The binder covers a surface of an archease domain-containing protein from bacteria, formed by a helix, the strands beside it and neighbouring loops. Aromatic and aliphatic side chains lie here among charged ones. The binder is a minibinder of 75 residues. All structures and outcomes described below come from a structural model, and although plausible, they remain untested predictions.

Target sequence: MEKMRRQNLKSQDWFKSFDHTADLGACLNADSLEGLVRQGALALLFFTINPATVEANQEKSFEIEFDSPEQLLVRTLSKLVFLFDCEGFLTRNMELEISGNKALVKIFGEIYDKNKHQTKHLIKAITWGGLEVKIENGKYLATVIFDD

Starting binder sequence: SEEEDKKQREEVEEAAKEVSKEVLSEMVKDEEIRKKLIKQLLKDLKKFLKSDPYLFKSLNDLKKFFKFKGKLYLQ

Co-folded model of the target and the binder:
Amino acid sequence: MEKMRRQNLKSQDWFKSFDHTADLGACLNADSLEGLVRQGALALLFFTINPATVEANQEKSFEIEFDSPEQLLVRTLSKLVFLFDCEGFLTRNMELEISGNKALVKIFGEIYDKNKHQTKHLIKAITWGGLEVKIENGKYLATVIFDD
Amino acid sequence: SEEEDKKQREEVEEAAKEVSKEVLSEMVKDEEIRKKLIKQLLKDLKKFLKSDPYLFKSLNDLKKFFKFKGKLYLQ
């Protein structure tokens, strides 16, 4: 786990990415729902910027209410896009604590600096359509579509 | 409720139209570029509201969005 945290992430190691005519996406695979959301956050970062350039020197927290795993995934990632769009916060790491229908989310990262970070895609949204969180062979699986 | 969510989305969209003109008129002098940028930013904002209509909690959130995201599009 820590060794992977310090390496440049590739889509084939933790998720698969694809680029269709209008959409970007990531196939997520994790051992837990919390892990699935963390992978979604890493995929979002990967499409936004080179993850290796982002340090985890600032912390923010927020609460997400949800009625389903799909809603947790979309709402959490949407909040990350919102924080980037409003104040430039780039999320490098994330911790989630789920209790009932609420998740306390801690994020670690830093503020975008044009002299340090070069944007790839400007992600506009996380798409709800067709999103399903499945459990197969003890793994949580989902395909997330990013609208750029 | 779904009715409350729809009302919230409409309120944020209406406020955003006014805030976007205010913020972008300061940032962009070229009228054609400004109009295109406002259109794109309002489209982006509508997508946020589909995911969570309560993400924008204040006019200041809208101003931050238009300022920061606007600068990203312009660089």
């Amino acid at each position: 786990m820590e060794k992977m945290r310090r390496q440049n992430l590739k889509s084939q190691d933790w998720f698969k990415s694809f680029d269709h005519t209008a959409d970007l996406g990531a196939c997520l695979n994790a051992d837990s729902l919390e892990g699935l959301v963390r992978q979604g956050a890493l995929a979002l970062l990967f499409f936004t910027i080179n993850p290796a350039t982002v340090e985890a020197n600032q912390e923010k927290s927020f609460e997400i209410e949800f009625d389903s795993p799909e809603q947790l995934l979309v709402r959490t990632l949407s909040k990350l896009v919102f924080l980037f769009d409003c104040e430039g916060f780039l999320t490098r790491n994330m911790e989630l604590e789920i209790s009932g229908n609420k998740a306390l989310v801690k994020i670690f990262g830093e503020i975008y600096d044009k002299n340090k970070h070069q944007t790839k895609h400007l992600i506009k949204a996380i798409t709800w359509g067709g999103l399903e969180v499945k459990i197969e062979n003890g793994k949580y699986l989902a395909t997330v579509i990013f609208d750029d | 409720s779904e009715e409350e969510d729809k009302k919230q989305r409409e309120e944020v969209e209406e406020a955003a139209k006014e805030v976007s003109k205010e913020v972008l008129s300061e940032m962009v002098k070229d009228e054609e570029i400004r109009k295109k940028l406002i259109k794109q930013l309002l489209k982006d904002l509508k997508k946020f509201l589909k995911s969570d209509p309560y993400l924008f909690k204040s006019l200041n959130d809208l101003k931050k969005f238009f300022k920061f995201k606007g600068k990203l599009y312009l660089q």

The target's helix presents S78, K79, V81, F82, F84, D85 and C86, with Y112, L122, K124 and D147 nearby. The starting design meets them with its second and third helices and adjoining loops. Each step mutates the running best, which is initially this design.

## Step 1: Binder positions 68 and 72

As a variant of the running best, F68->K with L72->R is predicted to be a much weaker binder. Both positions lie in the third helix. F68 rests against the target's F84 to G88 and Y112, while L72 touches F84, Y112 and L122. The lysine retains only C86, and the arginine merely grazes D85. Charged side chains probably cover this partly aromatic patch poorly, although their separate effects are unresolved.

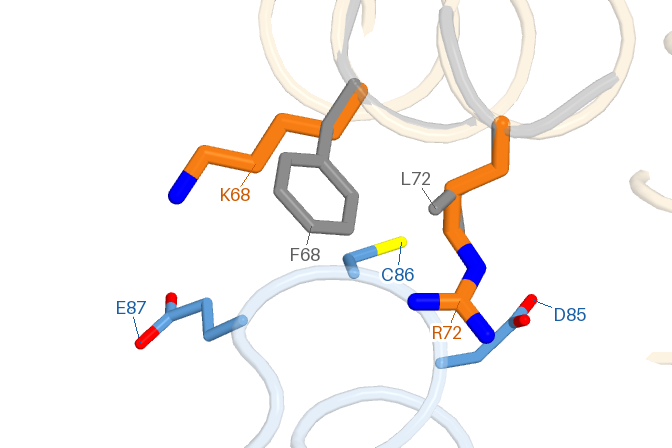
F68->K and L72->R near target D85, C86 and E87, with the old binder overlaid on the new pose, old side chains in gray, new ones in orange and target residues in blue. Dashes in these pictures mark polar contacts in a single prediction; only those that persist from model to model count as bonds in the text.

## Step 2: Binder position 69

Following K69->E, predicted affinity falls sharply relative to the running best. From the third helix, K69 forms a salt bridge with the target's D85 and a hydrogen bond to the backbone of I123. The variant has no reliable pose, but a glutamate would plausibly replace attraction to D85 with repulsion.

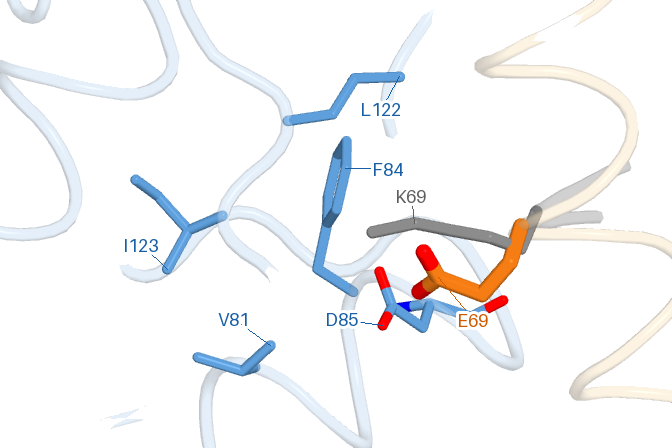
K69->E overlaid on the earlier design's pose, with target V81, F84, D85, L122 and I123.

## Step 3: Binder position 72

The mutation L72->F leaves the modelled complex about as stable as before. Like leucine, the ring touches the target's Y112 and L122, but it exchanges F84 for T119. Elsewhere, binder S51 gains hydrogen bonds, while binder F68 and Y73 lose contact with Y112 and L122, respectively. The site appears to accept a larger hydrophobic group without net benefit, and the starting design remains the running best.

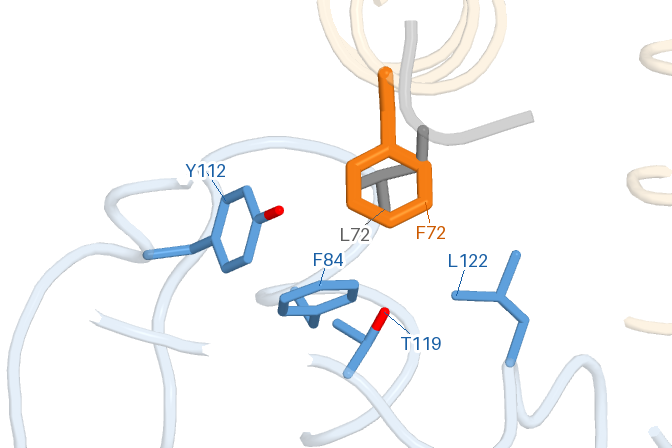
L72->F with target F84, Y112, T119 and L122.

## Step 4: Binder positions 68 and 69

Carrying F68->R and K69->R, the binder is expected to bind far worse than the running best. R69 preserves the salt bridge to the target's D85, and its backbone hydrogen bond moves from I123 to K124. R68 touches only D85 and C86, and binder L72 and Q75 also lose Y112. Since the charge pair survives, removal of the ring is the likelier cause, though this step does not isolate it.

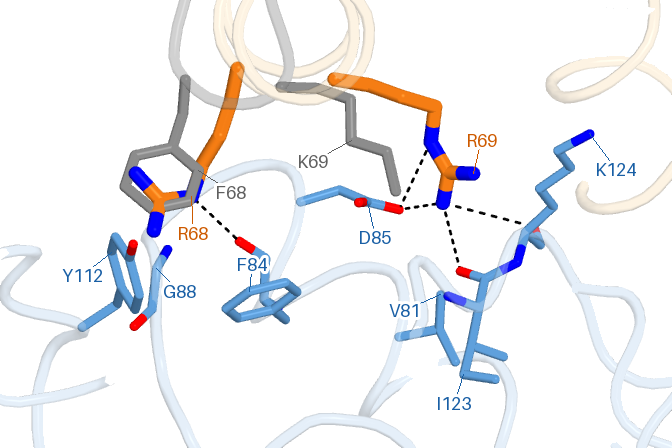
F68->R and K69->R with target V81, F84, D85, G88, Y112, I123 and K124.

## Step 5: Binder position 68

As a variant of the running best, F68->I is a much weaker binder in the model. Its placement is too uncertain to assign contacts. Isoleucine is hydrophobic but shorter and branched near the backbone, so it probably cannot span the target's F84, G88 and Y112 as the flat ring does. Hydrophobicity alone appears insufficient.

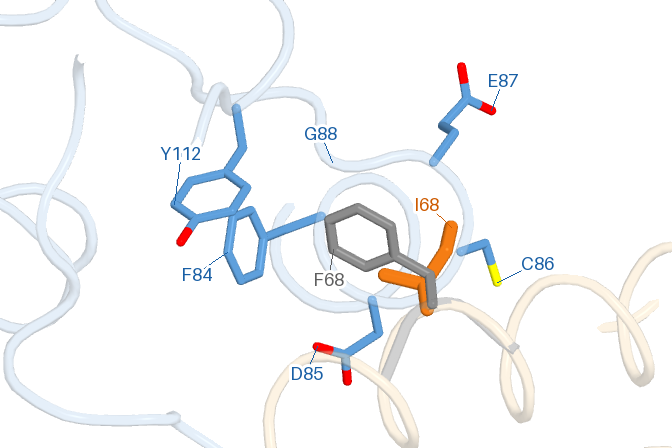
F68->I overlaid on the earlier design's pose, with target F84 to G88 and Y112.

## Step 6: Binder positions 61 and 68

With D61->T and F68->W, computed affinity drops far below that of the running best. T61, in the third helix, still touches the target's F82, and tryptophan keeps all of the phenylalanine's partners. Only the contact of binder K64 with target C86 disappears. The contacts do little to explain so large a loss, and either mutation could be responsible.

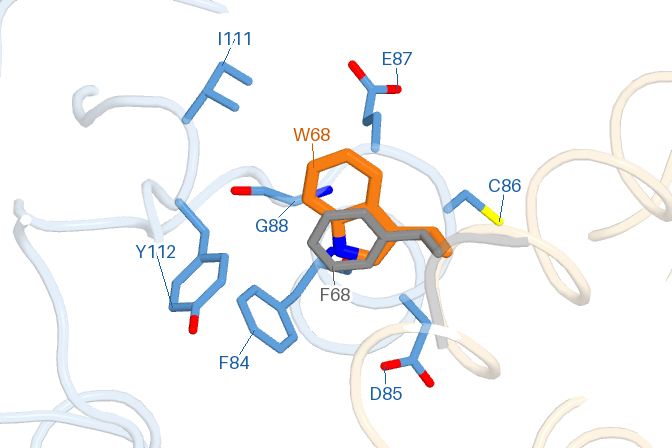
F68->W with target F84 to G88, I111 and Y112.

## Step 7: Binder positions 51 and 68

Together, S51->A and F68->I are predicted to destabilize the complex greatly. In the second helix, alanine lacks the hydroxyl with which S51 bonds to the target's S78, and it only brushes the surface. I68 reaches just C86, and a new salt bridge between binder D52 and target R75 evidently fails to compensate. Because F68->I is already costly alone, the serine's importance remains unknown.

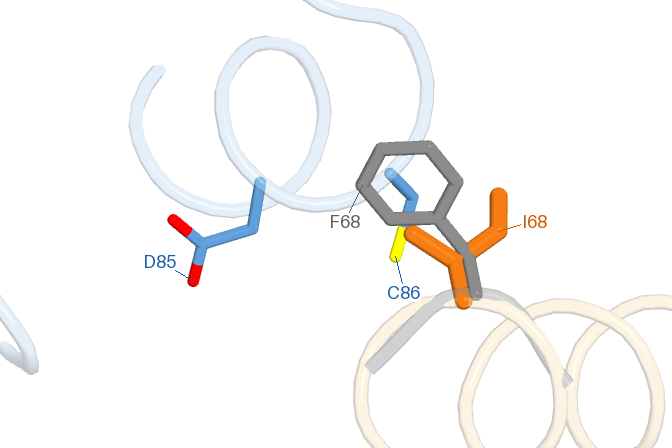
F68->I near target D85 and C86, with the old binder overlaid on the new pose.

## Step 8: Binder positions 16 and 59

Carrying A16->G and L59->I, the binder is predicted to bind better than the running best. Neither position, in the first and third helices respectively, maintains contact with the target before or after. Binder S51 gains a hydrogen bond to the backbone of target I126, but that bond also appears in steps 1 and 3 without improvement. The effect is presumably indirect, and both mutations are carried forward.

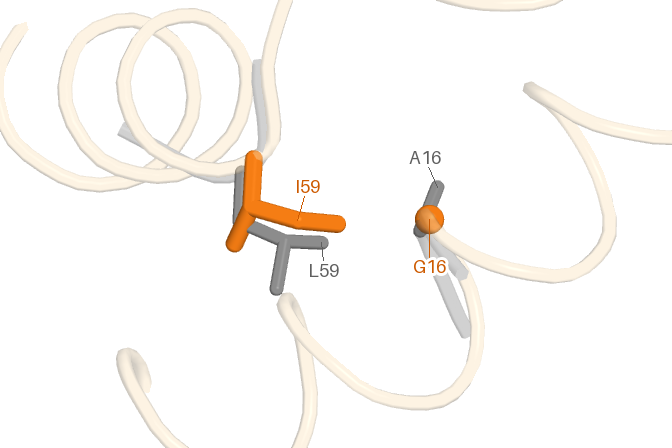
A16->G and L59->I, with no target residue close enough to be drawn.

## Step 9: Binder position 42

As a variant of the new running best, L42->N is computed to be a much stronger binder. Neither side chain at this second-helix position makes a lasting contact with the target. Elsewhere, binder F48, S51 and F56 gain packing against target S78, I126 and C86, respectively, while F68 releases C86 and E87. The smaller, polar residue may alter how the helices settle against the surface, though the contacts do not establish this. This variant becomes the running best.

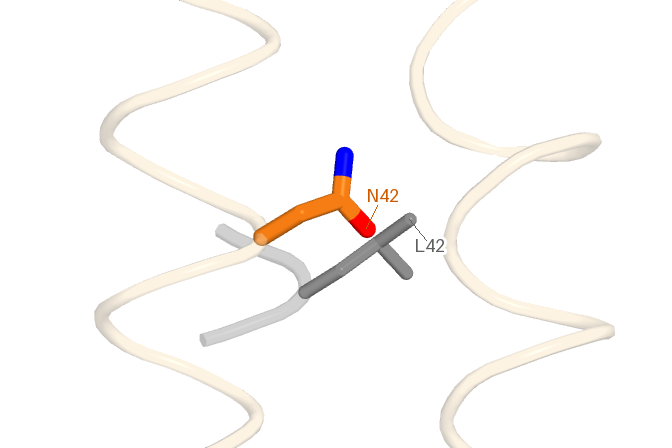
L42->N, with no target residue near enough to appear.

## Step 10: Binder positions 61 and 73

After D61->Q and Y73->F, predicted affinity decreases steeply from that of the running best. In the third helix, D61 lies against the target's F82 and Y73 against L122. The mutations remove a negative charge and a hydroxyl, but without a dependable pose the loss cannot be traced to either.

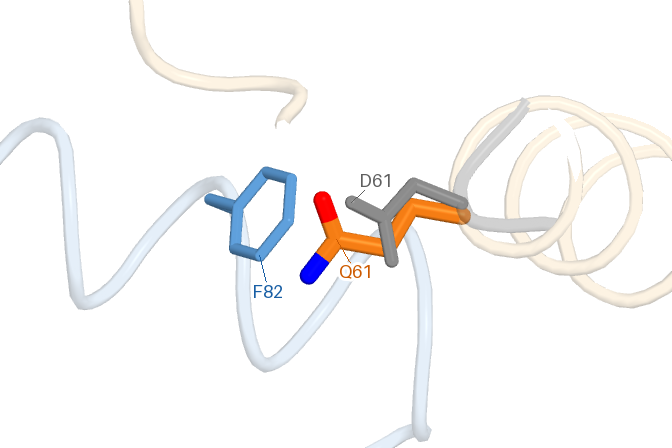
D61->Q overlaid on the earlier design's pose, beside target F82.

## Step 11: Binder positions 55 and 56

The pair L55->T and F56->I destabilizes the modelled complex. Both residues sit in the loop between the second and third helices, and both replacements still touch the target's F82. However, position 55 loses S78 and K79, and position 56 loses C86. The smaller, branched side chains seem to cover less of the target's helix.

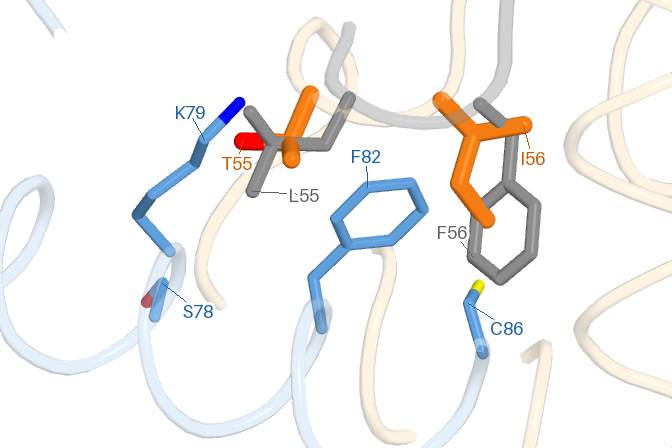
L55->T and F56->I with target S78, K79, F82 and C86.

## Step 12: Binder position 50

Carrying K50->L, the binder is expected to bind much like the running best. Lysine and leucine at this second-helix position both only skim the target's W128, which probably explains why the charge matters little. The mutation is not retained.

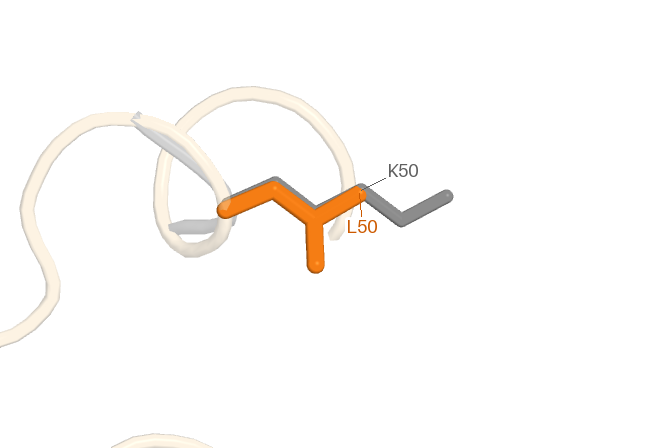
K50->L, with no target residue within drawing range.

## Step 13: Binder positions 47 and 72

As a variant of the running best, K47->R with L72->V is predicted to be a far weaker binder. K47, in the second helix, lies against the target's K124 and forms a salt bridge with D147, while L72 touches F84 and Y112. The variant cannot be placed reliably. Arginine may fit poorly despite keeping the charge, or valine may be too short to reach the aromatic patch.

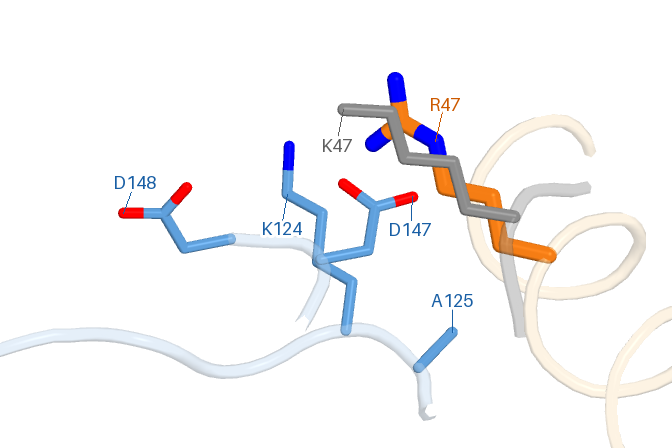
K47->R with target K124, A125, D147 and D148.

## Step 14: Binder positions 48 and 59

Following F48->L and I59->L, computed affinity stays near that of the running best. In the second helix, L48 keeps the phenylalanine's contacts with target V81 and F82 but loses S78. Position 59 returns to its original residue and stays off the interface. An aliphatic group appears adequate at 48, at least in this combination, and the running best is unchanged.

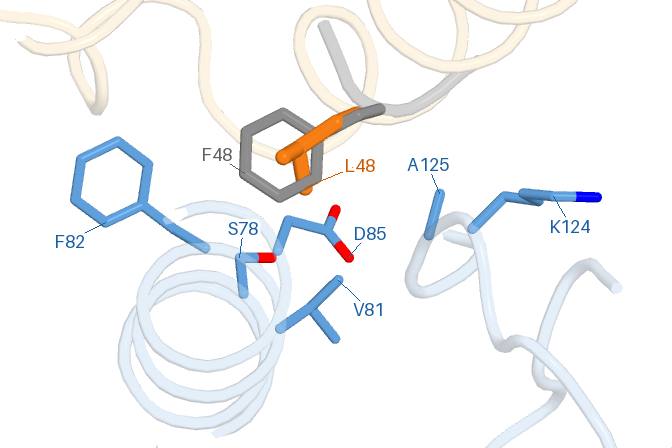
F48->L with target S78, V81, F82, D85, K124 and A125.

## Step 15: Binder positions 44 and 55

Introducing D44->W and L55->V is predicted to destabilize the complex severely. In the second helix, tryptophan adds contact with the target's L122 but removes a negative charge beside K124, which binder K47 now approaches with a like charge. V55 keeps F82 and loses S78 and K79, as threonine does in step 11. Poorer charge balance and shorter reach may both contribute.

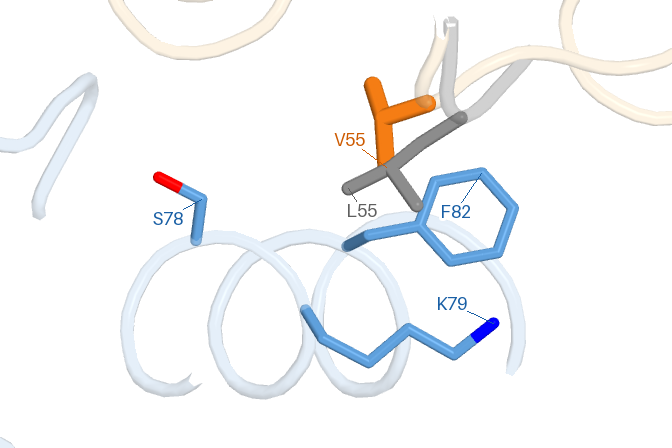
L55->V with target S78, K79 and F82.

## Step 16: Binder position 61

Carrying D61->T alone, the binder is predicted to bind far worse than the running best. Threonine still touches the target's F82, so local contacts do not explain the loss. Elsewhere, binder F48 shifts from target S78 to D85, and S51 loses both its packing on I126 and its backbone hydrogen bond to W128. Aspartate may help set the binder's shape or orientation. This result also suggests that tryptophan need not be the cause in step 6.

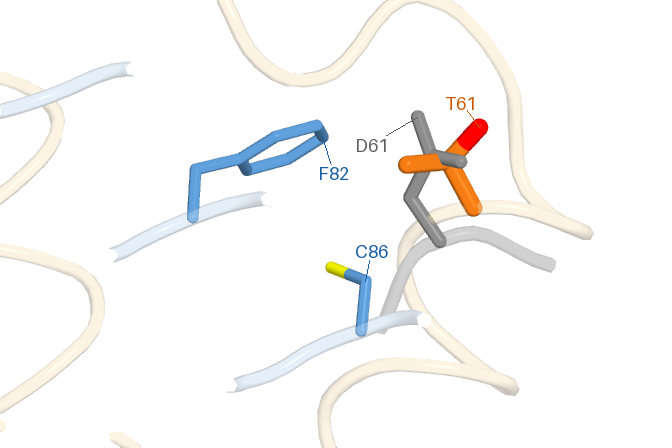
D61->T with target F82 and C86.

## What the target favors

The best design overall is that of step 9, which carries A16->G, L42->N and L59->I. It has a confidently modelled interface and is predicted to bind far better than the starting design.

Final binder sequence: SEEEDKKQREEVEEAGKEVSKEVLSEMVKDEEIRKKLIKQLNKDLKKFLKSDPYLFKSINDLKKFFKFKGKLYLQ

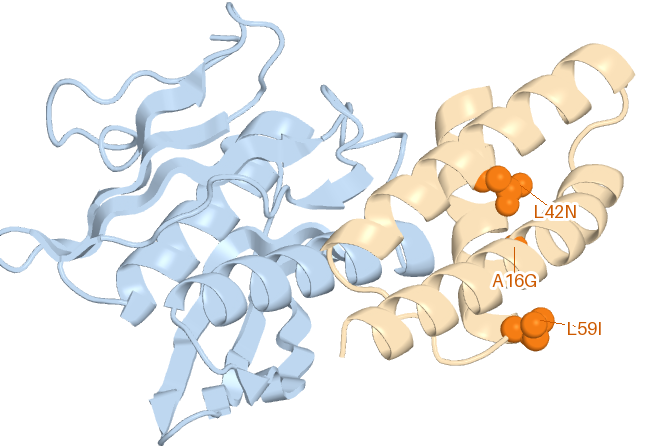
The final complex, with the target in pale blue, the binder in pale orange and side chains that differ from the start as orange spheres.

The predictions favor phenylalanine at binder position 68 and leucine or phenylalanine at 72, covering the target's patch around F84 and Y112. Around target F82, they favor phenylalanine or leucine at 48, with L55 and F56 in the loop and aspartate at 61. Binder K69 supplies a positive charge for target D85. Binder K47 pairs with target D147, and D44 lies beside K124, although neither is tested alone. Away from the interface, the predictions favor asparagine at 42 and, jointly, glycine at 16 and isoleucine at 59.

The clearest choices to avoid are isoleucine at 68, glutamate at 69 and threonine at 61, each predicted to be very costly by itself. Evidence from paired mutations also argues, less firmly, against positive charges at 68 and 72 and against short, branched side chains at 55, 56 and 72.